User: The target is a bacterial glutaredoxin: MGTQKSKQENNIKIDIYTTSSCPYCDRAKMLLKNKKAPFNELNAEDVDIRGEMVQRSGGKKSVPQIFINDEHIGGCDDLYALDREGKLDQKLGLN

The starting nanobody, numbered sequentially along its chain, is: QVQLVESGGGLVQAGGSLRLSCAASGSTSGIDFMGWYRQAPGKQRELVAAIDTRGDTAYGDFVKGRFTISRGNAKNTVYLQMNSLSVEDTAVYYCAALVFGEEGAGPEYWGQGTQVTVSS

This is the structural model for those sequences.
């Protein structure tokens, strides 16, 4: 397992649902930025995007909601818990 | 309960500097994220700067190195040093604090805001 990861692994898809005045959203984004993990921010103030978030998350109505390669991670606390457990780097393709 | 009190706002000429302070009081032991947000008339509130208990920081893209957030020696105070101010920085500046580990909508604490007005 000594080969460099493929370009596809370095293009991990991250979606985060946020609103414009949301400190927990900003805290979650701070962790992703510190990992140098680019993400797509989805504005859940839009009713259609909010509905998408609720459906994708199996009913979660609060922001943030984070998805990595379409896997629902949860909110800010869940993202930080993964990092504390040493599991976030693997999900981000950072080993 | 956490109370946040901002100070240091005022009128300043373009190119000038201001230093904002935010002091937290009450049940502050669980605060692990503090930050500054701003809201100009007719605009949405936006992140200016944030800092956590480890000293990691984040800034809004518009800051472009002009502002610096720091923590005071008293653990419950944060400062925002604002340099090279322009008219576009005119807004009410709010302090916010988060208590890590709470569930649901998350308890967010906000100050009353302090006005910053930059004249040309």
């Amino acid at each position: 397992m000594g080969t460099q990861k493929s370009k596809q692994e370095n293009n991990i898809k991250i979606d985060i649902y946020t609103t414009s005045s949301c400190p927990y959203c900003d805290r979650a984004k701070m962790l992703l930025k510190n990992k140098k993990a680019p993400f797509n921010e989805l504005n859940a103030e839009d009713v259609d995007i909010r509905g998408e978030m609720v459906q994708r998350s199996g009913g979660k109505k609060s922001v943030p909601q984070i998805f990595i390669n379409d896997e629902h991670i949860g909110g800010c606390d869940d993202l930080y818990a993964l990092d504390r457990e040493g599991k976030l780097d693997q999900k981000l393709g950072l080993n | 309960q956490v109370q946040l009190v901002e100070s240091g706002g005022g009128l300043v000429q373009a190119g000038g500097s201001l230093r904002l302070s935010c002091a937290a009081s009450g049940s502050t032991s669980g605060i692990d994220f503090m930050g500054w947000y701003r809201q100009a008339p007719g605009k949405q509130r936006e992140l200016v700067a944030a800092i956590d208990t480890r000293g990691d920081t984040a800034y809004g893209d518009f800051v472009k190195g002009r502002f610096t957030i720091s923590r005071g020696n008293a653990k419950n105070t944060v400062y925002l040093q604002m340099n090279s101010l322009s008219v576009e920085d005119t807004a009410v500046y709010y302090c916010a604090a988060l208590v890590f580990g709470e569930e649901g909508a998350g308890p967010e604490y906000w100050g009353q805001g302090t006005q910053v007005t930059v004249s040309s």

Every effect on binding here, like every structure, is computed rather than measured.

Is D32W likely to make the binder stickier toward the target?

Expert: No, it is predicted to be less sticky. D32, in the binder's CDR1, forms a salt bridge with target R27. Tryptophan rests against that arginine but has no charge to pair with it, which probably explains the loss. The starting design remains the incumbent.

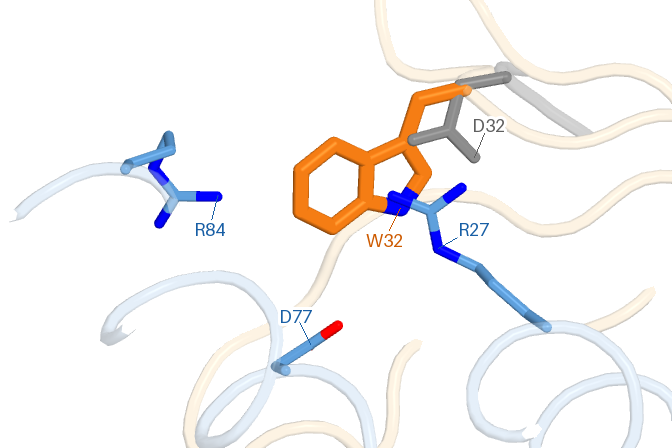
D32W is shown with the old side chain in gray, the new one in orange, and target R27, D77 and R84 in blue. Here and below, any dashes link polar atoms that lie close in one sampled model; the description keeps to bonds found in a majority of the models.

User: Explain how F33V changes binding.

Expert: It erodes predicted binding. The CDR1 ring of F33 lies across target helix residues D26, R27 and M30, whereas valine only grazes R27. Binder D52 gains a salt bridge to that arginine, but binder L98 loses touch with it. Valine seems too small to cover this surface.

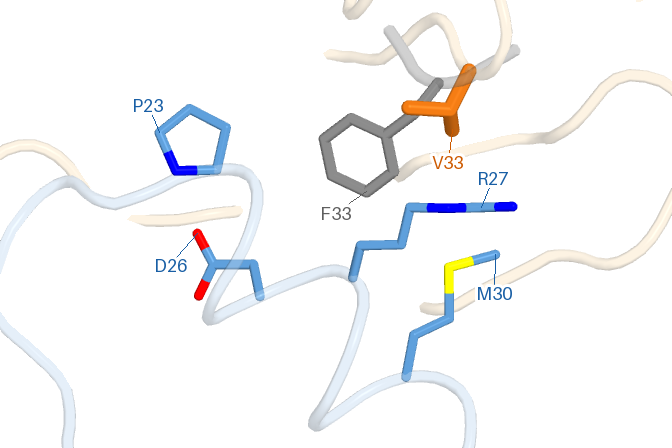
F33V is shown beside target P23, D26, R27 and M30.

User: If the F33E/G106F variant were made, would it lose grip on the target?

Expert: Yes, its grip is expected to loosen greatly. F33E replaces the ring with an acid near target D26, while G106F adds bulk where CDR3 skims target Y24. The variant has no reliable modelled pose, so its contacts are unknown, and neither mutation can be blamed alone.

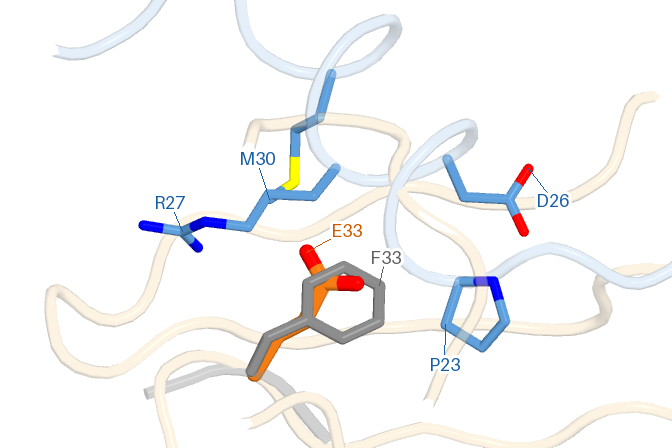
F33E is shown with the variant laid onto the earlier design's pose, near target P23, D26, R27 and M30.

User: Does L98G compromise binding relative to the incumbent?

Expert: Yes, the predicted loss is large. L98, in CDR3, nestles against target P23, Y24 and R27. The glycine variant cannot be placed with confidence, but removing the side chain plausibly leaves a hollow in the interface and makes the loop floppier.

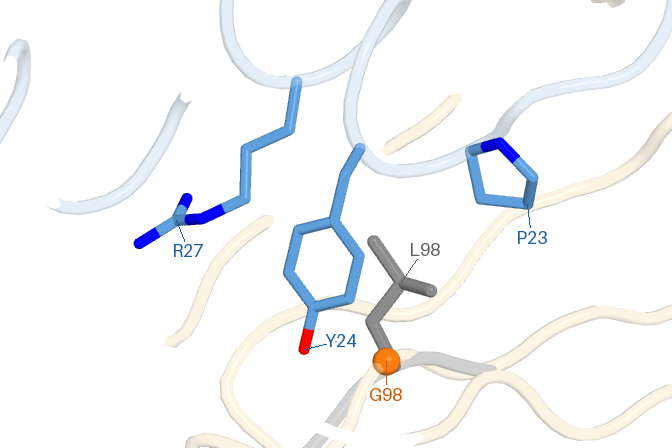
L98G is shown with target P23, Y24 and R27.

User: I'm curious whether L98V/V99P leaves the target bound more firmly than the incumbent does.

Expert: No, it is modelled to bind about as firmly. V98 keeps target P23 and Y24 but no longer reaches R27, and P99 lacks the backbone hydrogen bond that V99 makes to Y24. A new backbone hydrogen bond from binder E102 to target D77 may compensate. Neither mutation is kept.

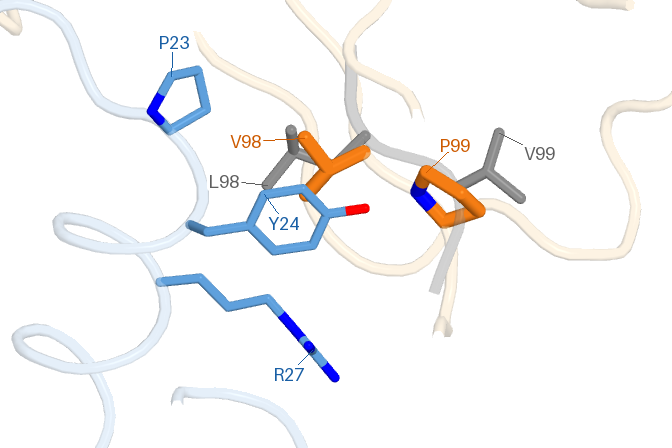
L98V/V99P is shown against target P23, Y24 and R27.

User: How would F100P change the interaction with the target?

Expert: It is predicted to strengthen it, and this variant becomes the incumbent. In CDR3, F100 only brushes target R27, D77, Y80 and R84, and proline is just as marginal against Y24 and D77. Binder D32 gains packing against target R27, while binder Y37 and A58 lose theirs against target D26 and M30. These contacts do not readily explain the gain; proline may stiffen the loop in a useful shape.

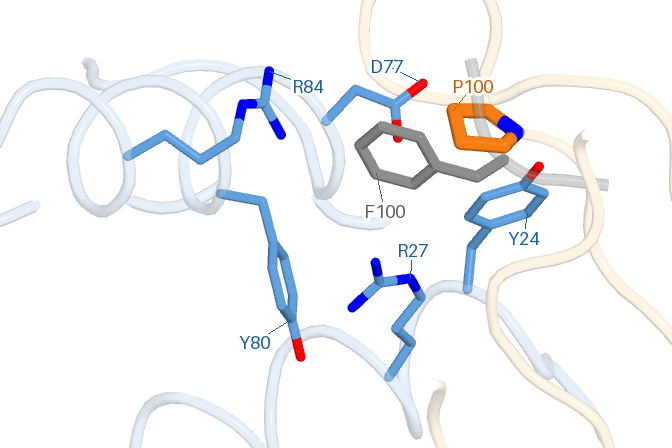
F100P is shown among target Y24, R27, D77, Y80 and R84.

User: Is A105G likely to make the binder stickier?

Expert: No, predicted binding is about unchanged, so alanine stays. This CDR3 position trades side-chain contact with target Y24 for a backbone hydrogen bond to target D77, while its neighbor G104 loses one to the same residue. The gains and losses appear to cancel.

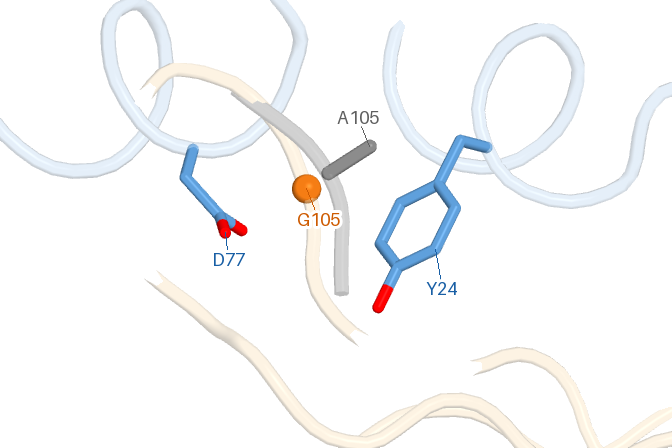
A105G is shown near target Y24 and D77.

User: Briefly, what does F33R do to binding?

Expert: It sharply erodes computed binding. Arginine hydrogen-bonds to the backbone of target P23 and still meets R27, but gives up the ring's contacts with D26 and M30. It also brings a positive charge close to target R27, so repulsion probably adds to the cost of the lost packing.

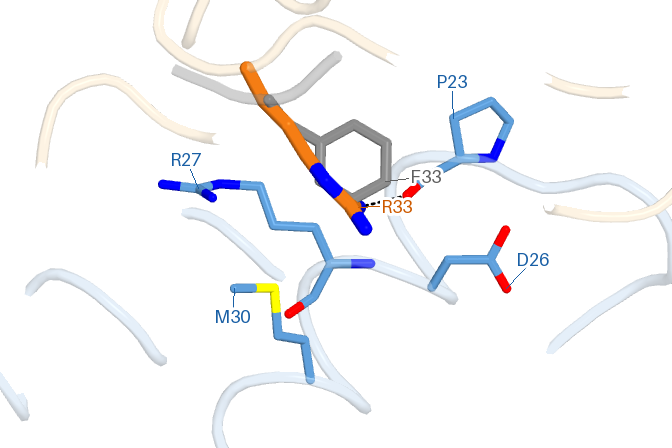
F33R is shown with target P23, D26, R27 and M30.

User: Would an F33Y variant lose grip on the target?

Expert: No, its grip is predicted to tighten, and F33Y joins F100P in the incumbent. Tyrosine covers the same target residues as phenylalanine: D26, R27 and M30. Binder Y37 and A58 regain their packing, though binder D32 loses its own. The hydroxyl may suit this partly charged surface, but no new hydrogen bond appears to account for the gain.

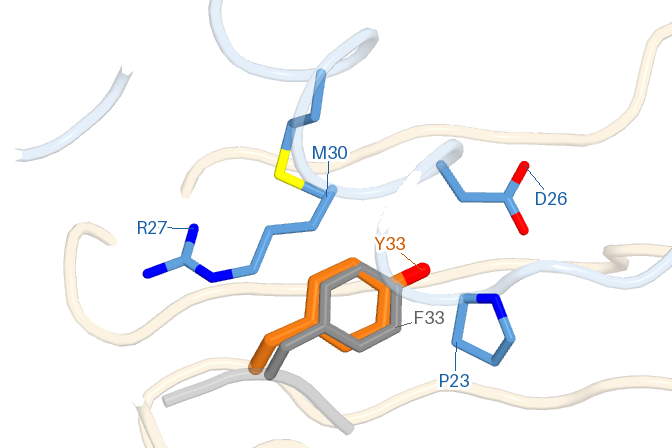
F33Y is shown against target P23, D26, R27 and M30.

User: Does A58L compromise binding relative to the incumbent?

Expert: No, it roughly matches it in the predictions. A58, in CDR2, touches target M30, and leucine extends that reach to target D26 and K33. The added contact brings no clear benefit, perhaps because a greasy side chain gains little beside charged ones. The incumbent is unchanged.

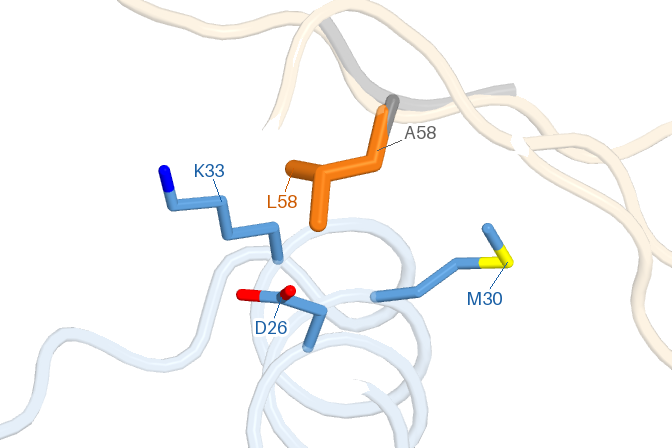
A58L is shown beside target D26, M30 and K33.

User: I wonder whether Y33W holds the target more firmly than the incumbent does.

Expert: No, it is expected to hold it less firmly. Tryptophan keeps target D26 and R27 and picks up P23, but loses M30. Binder D56 also parts from target N34, although binder R45 gains contact with target S21. The larger ring may shift how the binder sits along the helix.

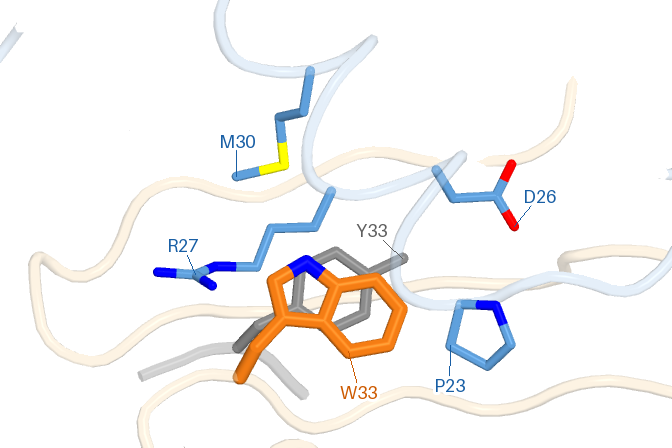
Y33W is shown near target P23, D26, R27 and M30.

User: How would A58W/G101H change the interaction?

Expert: It would weaken it, according to the prediction. W58 keeps target M30 and adds K33. In CDR3, however, G101 makes a backbone hydrogen bond to target D77, whereas histidine finds no lasting contact. Binder P107 also loses its backbone hydrogen bond to target Y24, and binder D56 its packing against target N34. A disturbed CDR3 is a plausible cause, but the two mutations cannot be separated.

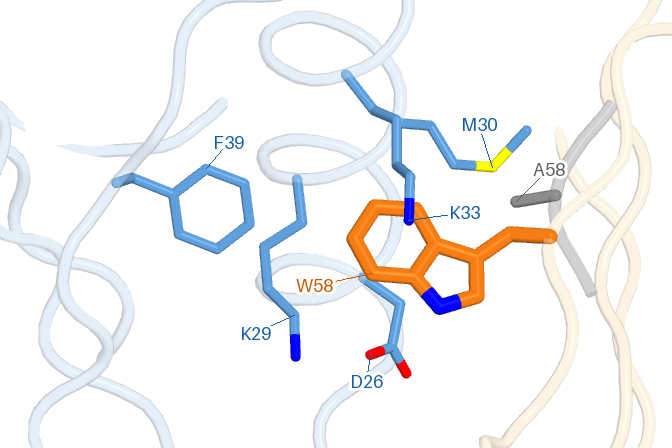
A58W is shown among target D26, K29, M30, K33 and F39.

User: Is A58L/V99D likely to make the binder stickier?

Expert: Yes, it is predicted to be stickier, and both mutations enter the incumbent. L58 lies against target D26 and K29 in place of alanine's M30, while D99 loses valine's backbone hydrogen bond and only skims target Y24. Binder Y33 now reaches target P23. In the framework, Q44 switches its hydrogen bond from target S20 to E45, and binder R45 gains a backbone hydrogen bond to S20. Binder R54 and G101 lose their links to target D83 and D77.

Since A58L alone is neutral in the same background, the gain appears to need V99D, by itself or together with leucine. It may act indirectly, by reseating the binder.

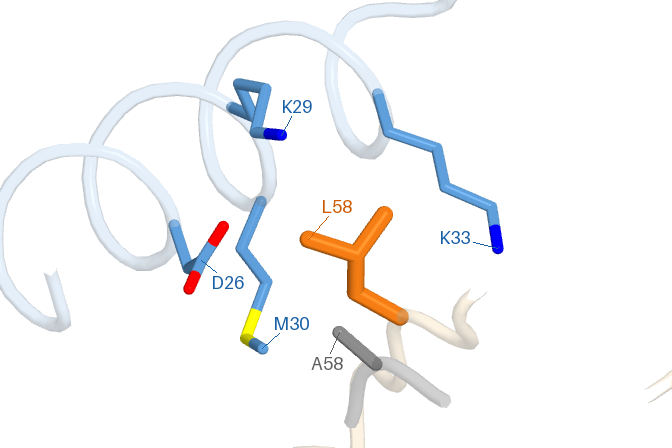
A58L is shown with target D26, K29, M30 and K33.

User: How does P100E change binding?

Expert: It leaves predicted binding about as is. In the incumbent, P100 leans on target R27. Glutamate instead forms a salt bridge with that arginine and touches target Y24, and binder D52 pairs with the arginine too. Further acids may add little when binder D32 already engages R27, or their benefit may be offset by losing proline's rigidity. Proline stays.

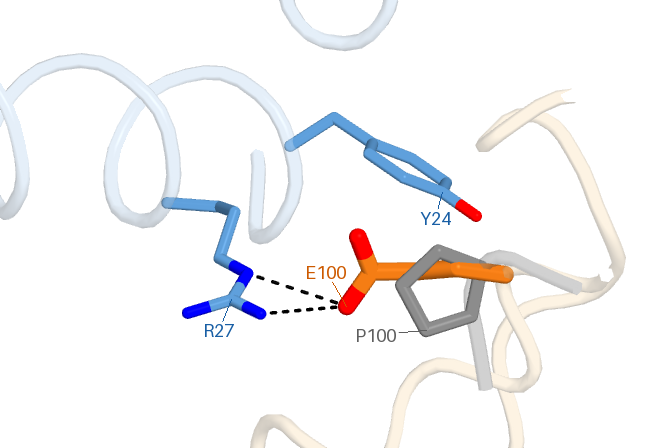
P100E is shown beside target Y24 and R27.

User: If the L98Y variant were made, would it lose grip?

Expert: Yes, its modelled grip loosens greatly. Tyrosine retains target Y24 and R27 but loses leucine's contact with P23. Binder P100 also comes away from target R27, and binder T57 loses its backbone hydrogen bond to target K33. A long, flat ring probably fits poorly in a space that suits a branched aliphatic side chain.

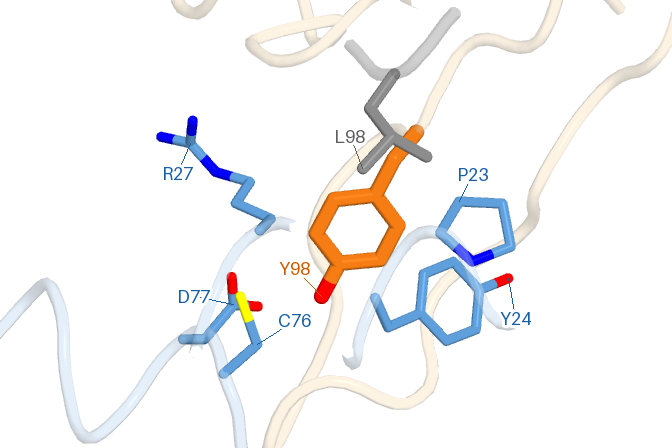
L98Y is shown among target P23, Y24, R27, C76 and D77.

User: Does D32W compromise binding relative to the present incumbent?

Expert: Yes, it is predicted to compromise binding in this background too. Tryptophan lies against both R27 and Y80 of the target, but the salt bridge is gone, as is the hydrogen bond from binder T57 to target K33. Broader contact apparently does not repay the lost charge pairing.

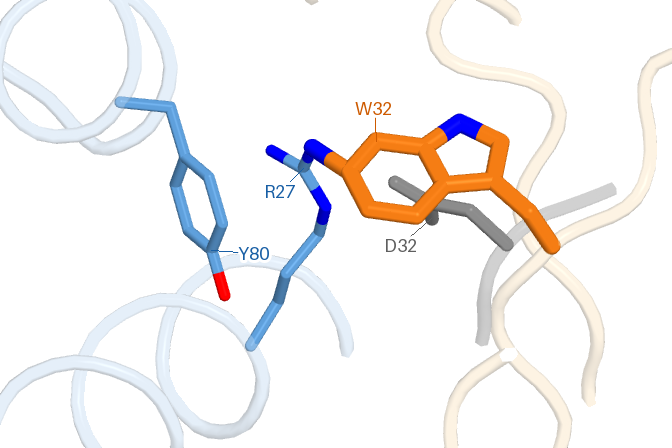
D32W is shown against target R27 and Y80.

User: I'm curious whether P100W leaves the target bound more firmly.

Expert: No, less firmly, by the prediction. Tryptophan exchanges proline's contact with target R27 for one with Y80, and in CDR2, T57 and L58 lose their holds on target K33 and K29. With phenylalanine also ranking below proline, this loop position seems poorly suited to large aromatic rings.

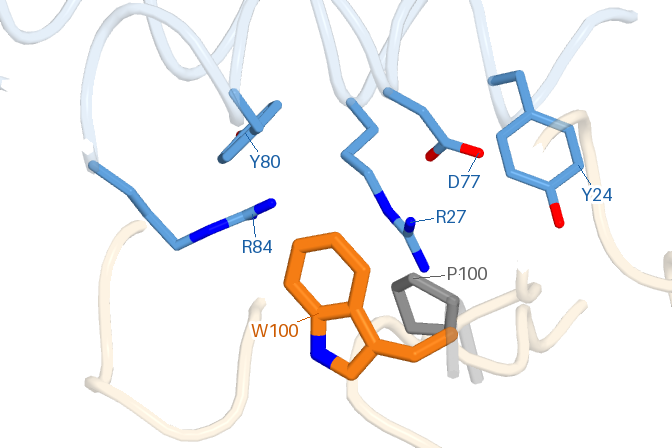
P100W is shown with target Y24, R27, D77, Y80 and R84.

User: How would D32Y/L98F change the interaction with the target?

Expert: It is expected to weaken it greatly. The pair removes the acid that bridges to target R27 and puts a ring where leucine meets target P23, Y24 and R27. No trustworthy pose emerges, so the new contacts are unknown. Both mutations resemble unfavorable single ones, but their shares of the loss cannot be told apart.

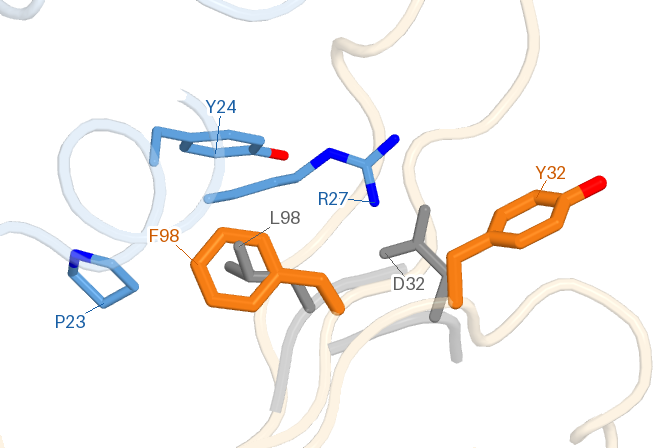
D32Y/L98F is shown near target P23, Y24 and R27.

User: Which design ranks best overall?

Expert: The incumbent carrying F33Y/A58L/V99D/F100P does. It is predicted to bind far better than the start, and its interface is modelled with confidence. Its sequence is: QVQLVESGGGLVQAGGSLRLSCAASGSTSGIDYMGWYRQAPGKQRELVAAIDTRGDTLYGDFVKGRFTISRGNAKNTVYLQMNSLSVEDTAVYYCAALDPGEEGAGPEYWGQGTQVTVSS

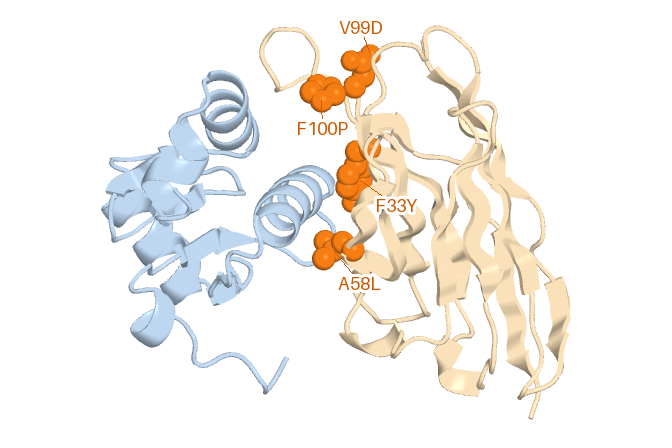
The whole final complex is shown with the target in pale blue, the binder in pale orange, and the side chains that differ from the start as orange spheres.

User: What does this target want from a binder?

Expert: The predictions favor close coverage of the helical patch formed by target P23, Y24, D26, R27 and M30. Three binder positions carry much of that interface. Position 32 does best with aspartate, paired with target R27. Position 33 favors a single aromatic ring, tyrosine above phenylalanine. Position 98 favors a branched aliphatic side chain such as leucine, with valine tolerated alongside V99P.

Around them, binder Y37, L47, E108 and W110 cover the same patch, while binder Q44, R45, D56 and T57 add hydrogen bonds at its edges, though no variant probes these positions. The predictions also favor proline at binder position 100, with glutamate about equal, and L58 combined with D99.

They argue against replacing the acid at 32 with an aromatic, placing valine, arginine or tryptophan at 33, using glycine or a ring at 98, and putting a large aromatic at 100. Across these variants, side chains that match the local shape and charge are predicted to serve better than ones that simply touch more of the target.